The site on SirA, a response regulator from Actinomycetota, poses a problem of mixed chemistry. It is largely an exposed sheet, where leucine and isoleucine side chains lie among small polar residues, with charges of both signs at the rim. An antibody Fv has to cover the nonpolar patch without stranding the polar groups around it.

Target sequence: MKEIDARGLLCPLPIINLGKAMSQCESGDELLLHSDDPATQSDLNAWSRMTGNTVNPITATSFLIVKK

Starting Fv: VH: EVQLLESGGGLVQPGGSLRLSCAASGFTFSDYYMSWVRQAPGKGLEWVSSIARGRDATYYADSVKGRFTISRDNSKNTLYLQMNSLRAEDTAVYYCAREPSSYPDDPDGIAVWGQGTTVTVSS VL: QAVLTQPASLSASPGASASLTCTLRSGFNFGFSAIYWYQQKPGSPPQYLLRYLRDSYKQQGSGVPSRFSGSKDASANAGILLISGLQSEDEADYYCMIYDSNDQVFGGGTKLTVL

The two are predicted to dock like this:
């Protein structure tokens, strides 16, 4: 599984890095995003609504992302 | 061996204050989010507060916002909970907890709980 | 805002299976969130059992027997803890939990009695 380590980055950088990685993915591909900025889940939820990709919170700082 | 040991509980009057401590050992304390979870007598588990690895972000349940302050000293491997303006409904066993690692496949990165310290708020 | 609901009690016989449910009543789709399960015996702290998102993404706690397993029922918006081959030491309180952002949301707990 592809992983994106964005810990220590401030929003929106984790979402930007995720978007770049997703552009290289096919439908159904999974990525694990690591991000500890407090706004991460709120920004991911908005991003999910805009893109149709799903966000699965695993821990406070890790999220499984599935491309639509 | 991962160990968390809480201390600082006791009997206190309503409106009073207590400071809880949690001594951590057996793991790299600064790598983990830490939390306090409480359990009132005969009741279920209630999350109280969490703190990020570097002390840069803190999170609180609505029931304790403005009254409780979570902090940590990574040089001493110690987690703290400062409890002010205590109320009878704060009576509980308070558990220190290590949250799961951000690397979910790490078998050593699982959640771990301490033994708890009892806080009683009574007149 | 997430609310997790668990039945207050469940009884089952030794050697049987128990299916403990954890239902999410908010606008959250439970298929999106990893569910954590904890066991608590009287007088003891809770202990981590397992985390389940899906069969391809799950974690068993250290030393937790394989007769404990997680699943989800999407039609009921529920997580499930299955305990097969019940033993008397499985009598305990069981809590589910999810992350809602950085908040931890616990269910009210289920008391499992093994008779």
């Amino acid at each position: 599984m592809k992983e994106i380590d964005a810990r220590g980055l401030l929003c929106p950088l984790p979402i930007i890095n995720l978007g770049k990685a997703m552009s290289q993915c096919e439908s159904g591909d999974e990525l694990l995003l690591h991000s500890d900025d407090p706004a991460t889940q709120s920004d991911l939820n908005a991003w999910s609504r805009m893109t149709g990709n799903t966000v699965n919170p695993i821990t406070a700082t890790s999220f499984l992302i599935v491309k639509k | 061996e991962v160990q968390l040991l809480e201390s600082g509980g006791g009997l206190v009057q309503p409106g009073g204050s207590l400071r809880l401590s949690c001594a951590a050992s057996g793991f790299t304390f600064s790598d983990y989010y830490m939390s306090w979870v409480r359990q009132a007598p005969g009741k279920g588990l209630e999350w109280v507060s969490s703190i990020a690895r570097g002390r840069d972000a803190t999170y609180y349940a609505d029931s304790v916002k403005g009254r409780f302050t979570i902090s940590r000293d990574n040089s001493k491997n110690t987690l703290y909970l400062q409890m002010n303006s205590l109320r009878a409904e704060d009576t509980a066993v308070y558990y220190c907890a290590r949250e799961p690692s951000s690397y979910p496949d790490d078998p050593d990165g699982i959640a771990v709980w301490g033994q708890g310290t009892t806080v009683t708020v009574s007149s | 805002q997430a609310v997790l609901t668990q039945p207050a009690s469940l009884s089952a016989s030794p050697g049987a299976s128990a299916s403990l449910t954890c239902t999410l009543r908010s606008g959250f789709n439970f298929g999106f969130s990893a569910i954590y399960w904890y066991q608590q015996k009287p007088g003891s702290p809770p202990q981590y059992l397992l985390r389940y998102l899906r069969d391809s993404y799950k974690q068993q706690g250290s030393g937790v027997p394989s007769r404990f397993s997680g699943s989800k029922d999407a039609s009921a918006n529920a997580g499930i803890l299955l305990i097969s081959g019940l033993q008397s030491e499985d009598e305990a309180d069981y809590y589910c939990m999810i992350y809602d952002s950085n908040d931890q949301v616990f269910g009210g707990g289920t008391k499992l009695t093994v008779l």

Every structure and effect described here is computed, and none is confirmed by experiment. Numbering is sequential along each chain. Binder residues are marked heavy or light, and all others belong to the target.

At the start, the light chain gathers around target I58, with light Y36 hydrogen bonding to its backbone. The heavy chain covers R7, H34, A60 and T61. Salt bridges join heavy R53 to D36 and light R54 to E30.

Light F30V, in CDR-L1, scores far above the starting design and is carried forward. Neither side chain holds a steady contact with the target. Elsewhere, light A34 loses its backbone hydrogen bond with P57, and light L53 leaves L64. These losses do not explain the gain, though the smaller residue may let the loop settle differently.

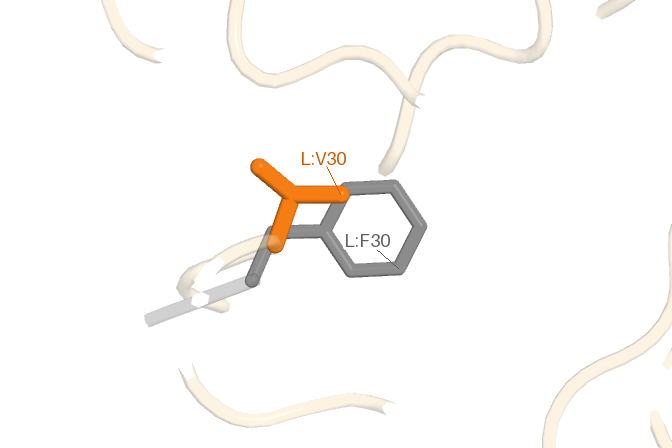
Light F30V has no target residue near enough to draw; close-ups show the old side chain in gray, the new one in orange and target residues in blue. In every panel, a dashed line is a polar contact in that particular model; the description keeps to bonds found in a majority of the models.

Light A34V is predicted to be severely damaging relative to the best design so far. This CDR-L1 alanine rests against I58, and with valine the Fv has no reliable placement on the target. The space probably fits a methyl group but not a branched side chain, and alanine stays.

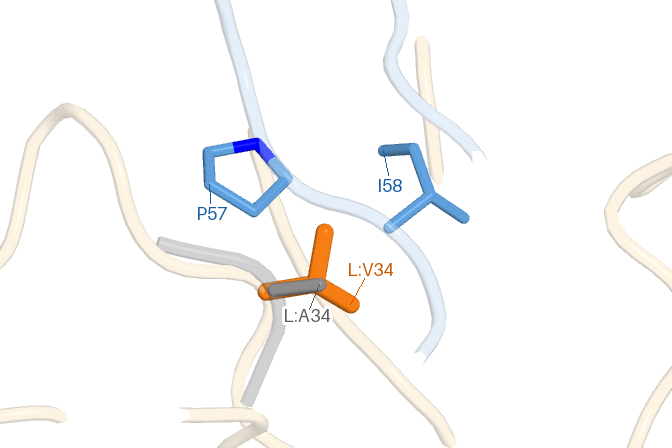
Light A34V is shown with target P57 and I58.

Light L53Y, in CDR-L2, gives a far poorer predicted binder and is set aside. The leucine lies against N56, while the tyrosine variant's pose is too uncertain to assign contacts. A long, rigid ring may not fit between this loop and the sheet.

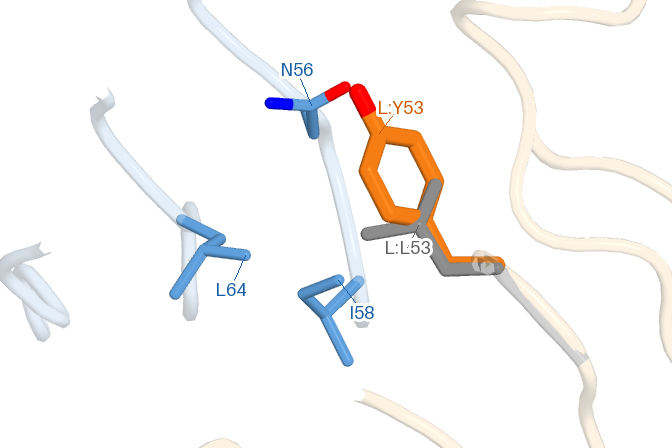
Light L53Y is laid onto the earlier design's pose, beside target N56, I58 and L64.

At the adjacent position, light R54F is predicted to be tolerated, with essentially no change. The salt bridge to E30 gives way to phenylalanine packing against L64, which light L53 now also reaches. Added nonpolar contact plausibly offsets the lost charge pair. With no net gain, arginine is retained.

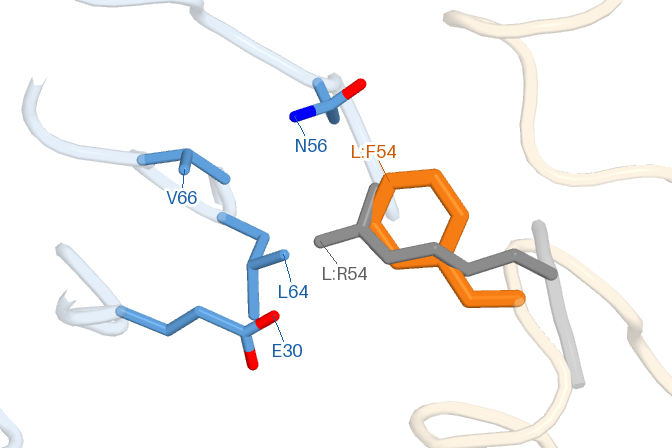
Light R54F appears with target E30, N56, L64 and V66.

For heavy Y103K, in CDR-H3, the predicted effect is strongly negative. In the best design so far, the tyrosine only grazes H34, yet the lysine variant has no dependable pose. So slight a contact hardly explains the drop. A positive charge near R7, together with loss of the ring, may be responsible, and tyrosine remains.

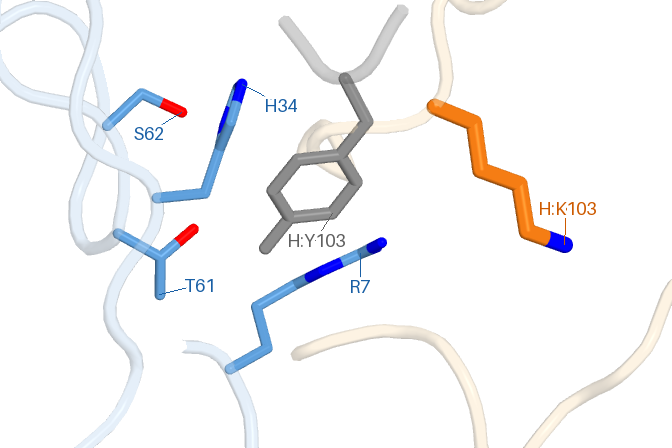
Heavy Y103K is drawn with target R7, H34, T61 and S62.

Heavy S101D, in the same loop, is predicted to be advantageous and joins light F30V in the best design so far. Serine brushes T59, and aspartate brushes both T59 and T61. A carboxylate could suit these hydroxyl-bearing neighbors or steady the loop, but such marginal contacts leave the cause open.

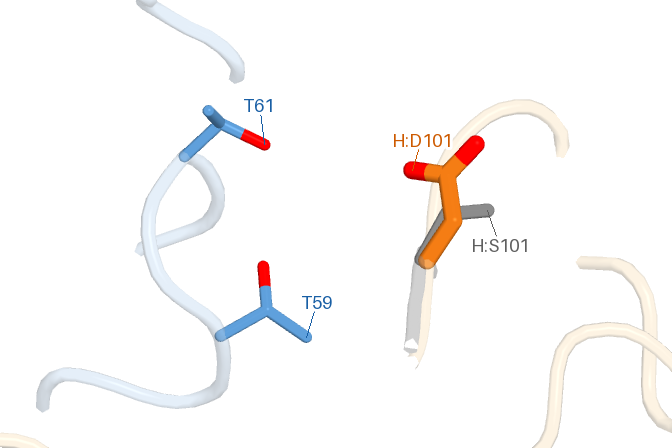
Heavy S101D is shown beside target T59 and T61.

Heavy D31S scores far below that design and is dropped. Neither residue at this CDR-H1 position touches the target consistently, so the contacts offer no explanation. The charge may matter at longer range or through the shape of the loop.

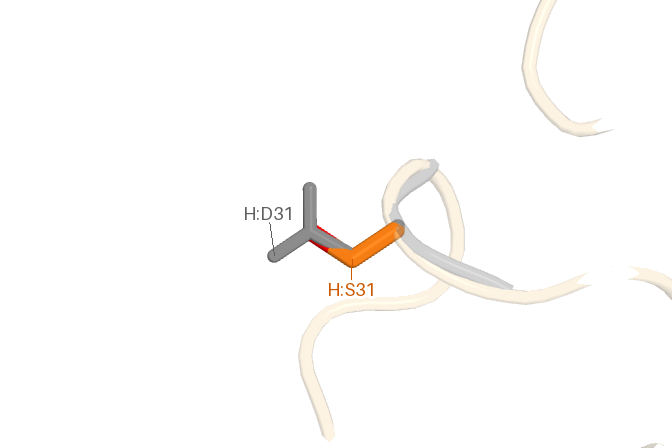
Heavy D31S is shown with the old binder laid onto the new pose and no target residue within drawing range.

Light R51T, a framework substitution, is predicted to destabilize the complex greatly. Arginine lies against I58, whereas threonine makes no lasting contact, and the pose shifts. Light F32 gains N56 and V66, light L53 moves from N56 to I58, light Y57 loses I58, and heavy P100 loses T59. The arginine is kept, and its long aliphatic stem seems to provide a reach that threonine lacks.

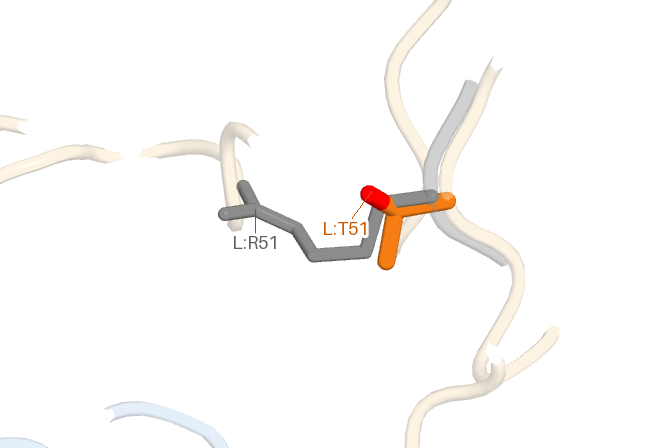
Light R51T is shown with the old binder superposed on the new pose and no target residue close enough to include.

Heavy Y103F scores about level with the best design so far and is not adopted. In that design, which now carries heavy S101D, the tyrosine hydrogen bonds to D5 and packs against D5, R7 and H34. Phenylalanine keeps this packing and gives up the hydrogen bond, suggesting that the ring matters more than its hydroxyl.

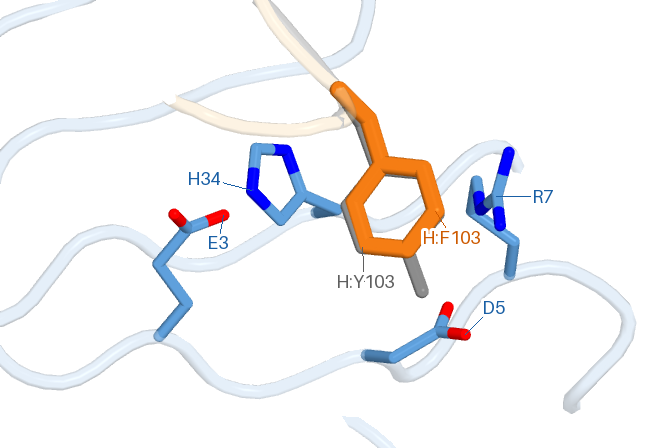
Heavy Y103F appears with target E3, D5, R7 and H34.

With light Y99W, in CDR-L3, the Fv is a much poorer predicted binder. Tyrosine sits against T59 and A60. Tryptophan keeps both and adds packing on I58 and a hydrogen bond to its backbone, so the contacts alone do not account for the result. Fitting the larger indole may cost more than these additions return, and tyrosine stays.

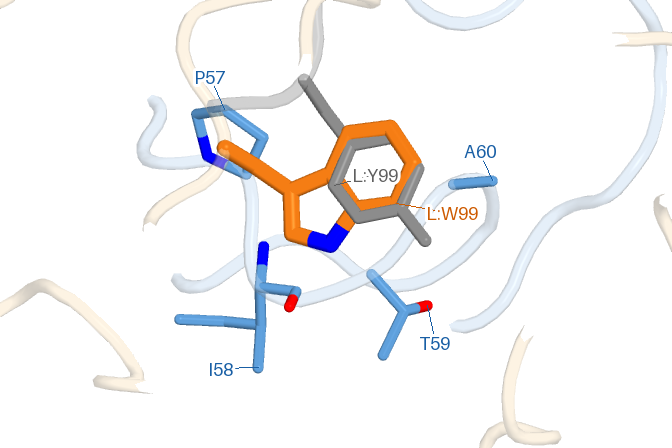
Light Y99W is drawn with target P57, I58, T59 and A60.

Light L53Y, now tried alongside heavy S101D, again scores far below the best design so far and is discarded. Leucine's contact with N56 once more gives way to an unreliable pose. The repeat supports the inference that tyrosine fits poorly here.

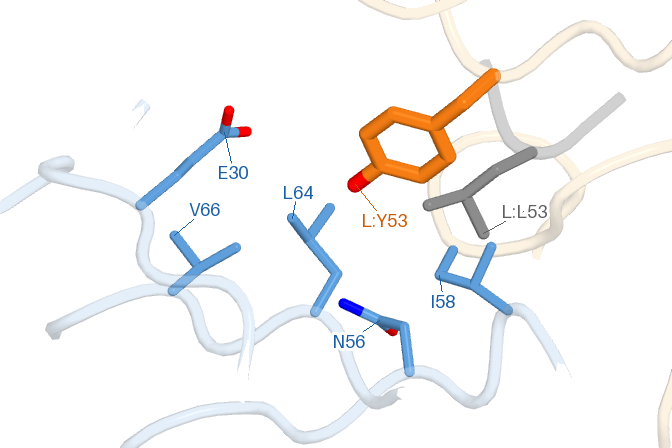
Light L53Y is shown among target E30, N56, I58, L64 and V66.

The predicted effect of heavy Y103I is negative. Isoleucine retains the tyrosine's contact with R7 but loses D5 and H34. Elsewhere, heavy A57 gains P38 and light F32 gains N56 and L64, while heavy P100, light R51 and light L53 lose packing. Since phenylalanine is tolerated and lysine is not, a flat aromatic face appears to suit the arginine and histidine better than hydrophobicity alone. Tyrosine is retained.

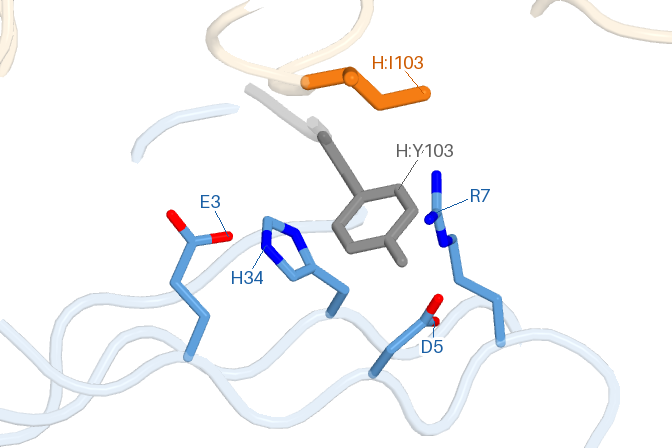
Heavy Y103I appears beside target E3, D5, R7 and H34.

Heavy P100V, in CDR-H3, is predicted to be damaging and is left out. Proline rests on T59, but valine finds no steady partner. Light R51 and light Y57 come away from I58, and light F32 replaces light L53 at N56. New contacts, including a hydrogen bond from heavy S102 to T61, do not compensate. Proline's restricted backbone may help shape the loop.

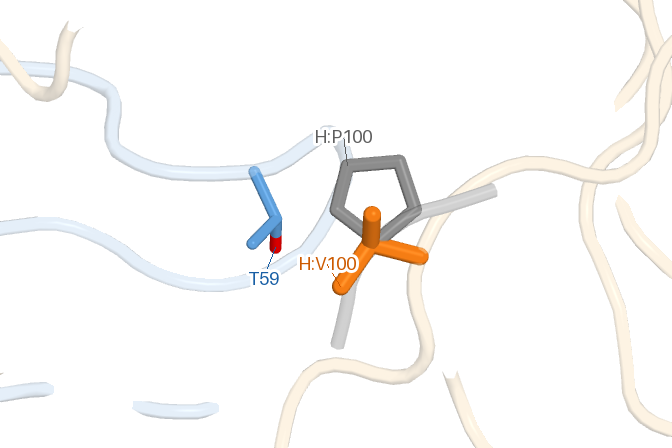
Heavy P100V is shown with target T59.

Light G31R, in CDR-L1, is predicted to stabilize the complex greatly, and this variant becomes the best design so far. Glycine just skims N56 and arginine has no steady target contact, so the benefit looks indirect. Across the interface, heavy S102 gains a hydrogen bond to S62, heavy Y103 gains one to T61, and heavy A57 meets P38. Heavy R53 also no longer sits close to the like charge of R7. Heavy P100 leaves T59 and light R51 leaves I58, but the improved polar matching plausibly outweighs that lost packing.

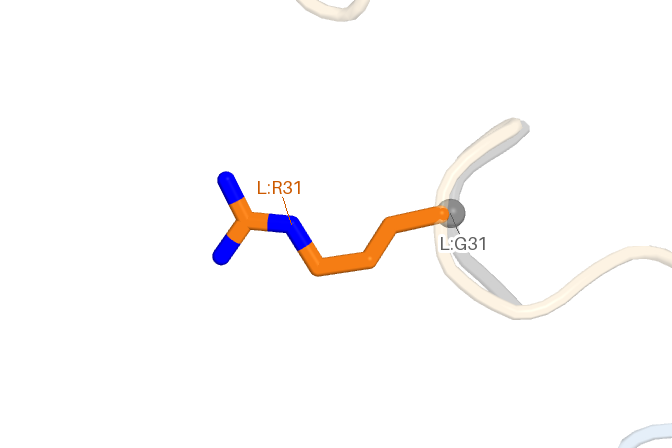
Light G31R is shown with the old binder laid onto the new pose and no target residue near enough to draw.

Heavy S102T scores below this design, so serine stays. The CDR-H3 serine hydrogen bonds to S62, whereas threonine only grazes R7, H34 and S62, and heavy P104 loses its packing on H34. The extra methyl probably keeps the hydroxyl from taking the same position.

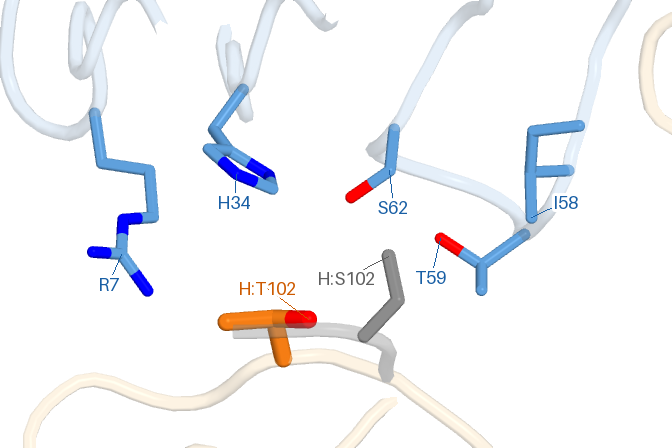
Heavy S102T is drawn with target R7, H34, I58, T59 and S62.

Heavy D56G, in CDR-H2, has a large negative predicted effect and is not kept. Neither residue engages the target steadily, but the CDR-H3 contacts change. Heavy Y103 loses its hydrogen bond to T61, heavy P104 its packing on H34, and heavy D105 its salt bridge with R7, while heavy S102 gains a hydrogen bond to H34. Removing the charge or loosening the backbone may unsettle the heavy-chain loops.

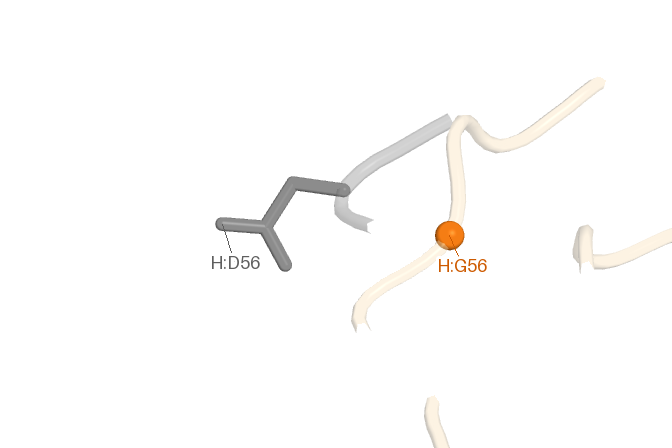
Heavy D56G is shown with the old binder overlaid on the new pose and no target residue in drawing range.

Light Y99T is predicted to be highly damaging and is rejected. The tyrosine now spans P57, I58, T59 and A60, and with threonine no trustworthy pose emerges. Threonine is probably too short to cover this stretch. Together with the tryptophan result, this suggests a narrow preference in size and shape.

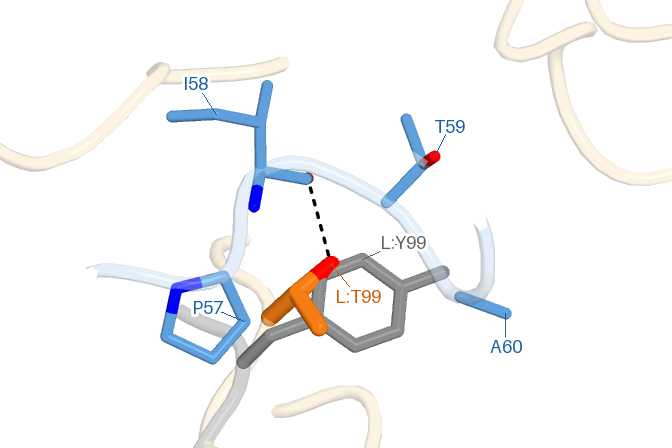
Light Y99T appears with target P57, I58, T59 and A60.

The best design overall is light F30V + heavy S101D + light G31R. It scores far above the start, and its interface is predicted with confidence.

Final Fv: VH: EVQLLESGGGLVQPGGSLRLSCAASGFTFSDYYMSWVRQAPGKGLEWVSSIARGRDATYYADSVKGRFTISRDNSKNTLYLQMNSLRAEDTAVYYCAREPDSYPDDPDGIAVWGQGTTVTVSS VL: QAVLTQPASLSASPGASASLTCTLRSGFNVRFSAIYWYQQKPGSPPQYLLRYLRDSYKQQGSGVPSRFSGSKDASANAGILLISGLQSEDEADYYCMIYDSNDQVFGGGTKLTVL

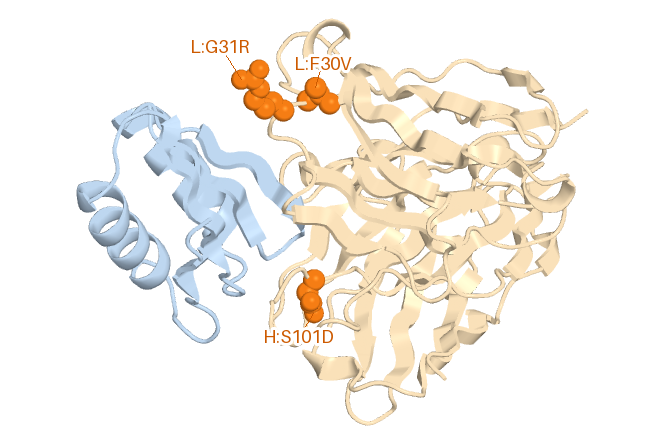
The whole final complex shows the target in pale blue and the binder in pale orange, with side chains that differ from the start as orange spheres.

The predictions favor a closely fitted light chain over target I58 and its neighbors: a small alanine at light 34, leucine at light 53 against I58 and L64, and tyrosine at light 99 along P57 to A60. Light Y36 bonds to the I58 backbone, although no variant tests it. Light 54 is more permissive, accepting either arginine paired with E30 or phenylalanine against L64. On the polar side, they favor an aromatic ring at heavy 103 against R7 and H34, and serine at heavy 102 for S62. The modelled salt bridges from heavy R53 to D36 and heavy D105 to R7 complete this side, though neither is varied directly.

Positions with little or no contact in the final complex matter too. The predictions prefer valine at light 30, arginine at light 31 and 51, proline at heavy 100, and aspartate at heavy 31, 56 and 101. They disfavor removing those acidic groups, adding bulk at light 34, light 53 or heavy 102, giving up the ring at heavy 103, and exchanging light Y99 for either the larger tryptophan or the smaller threonine.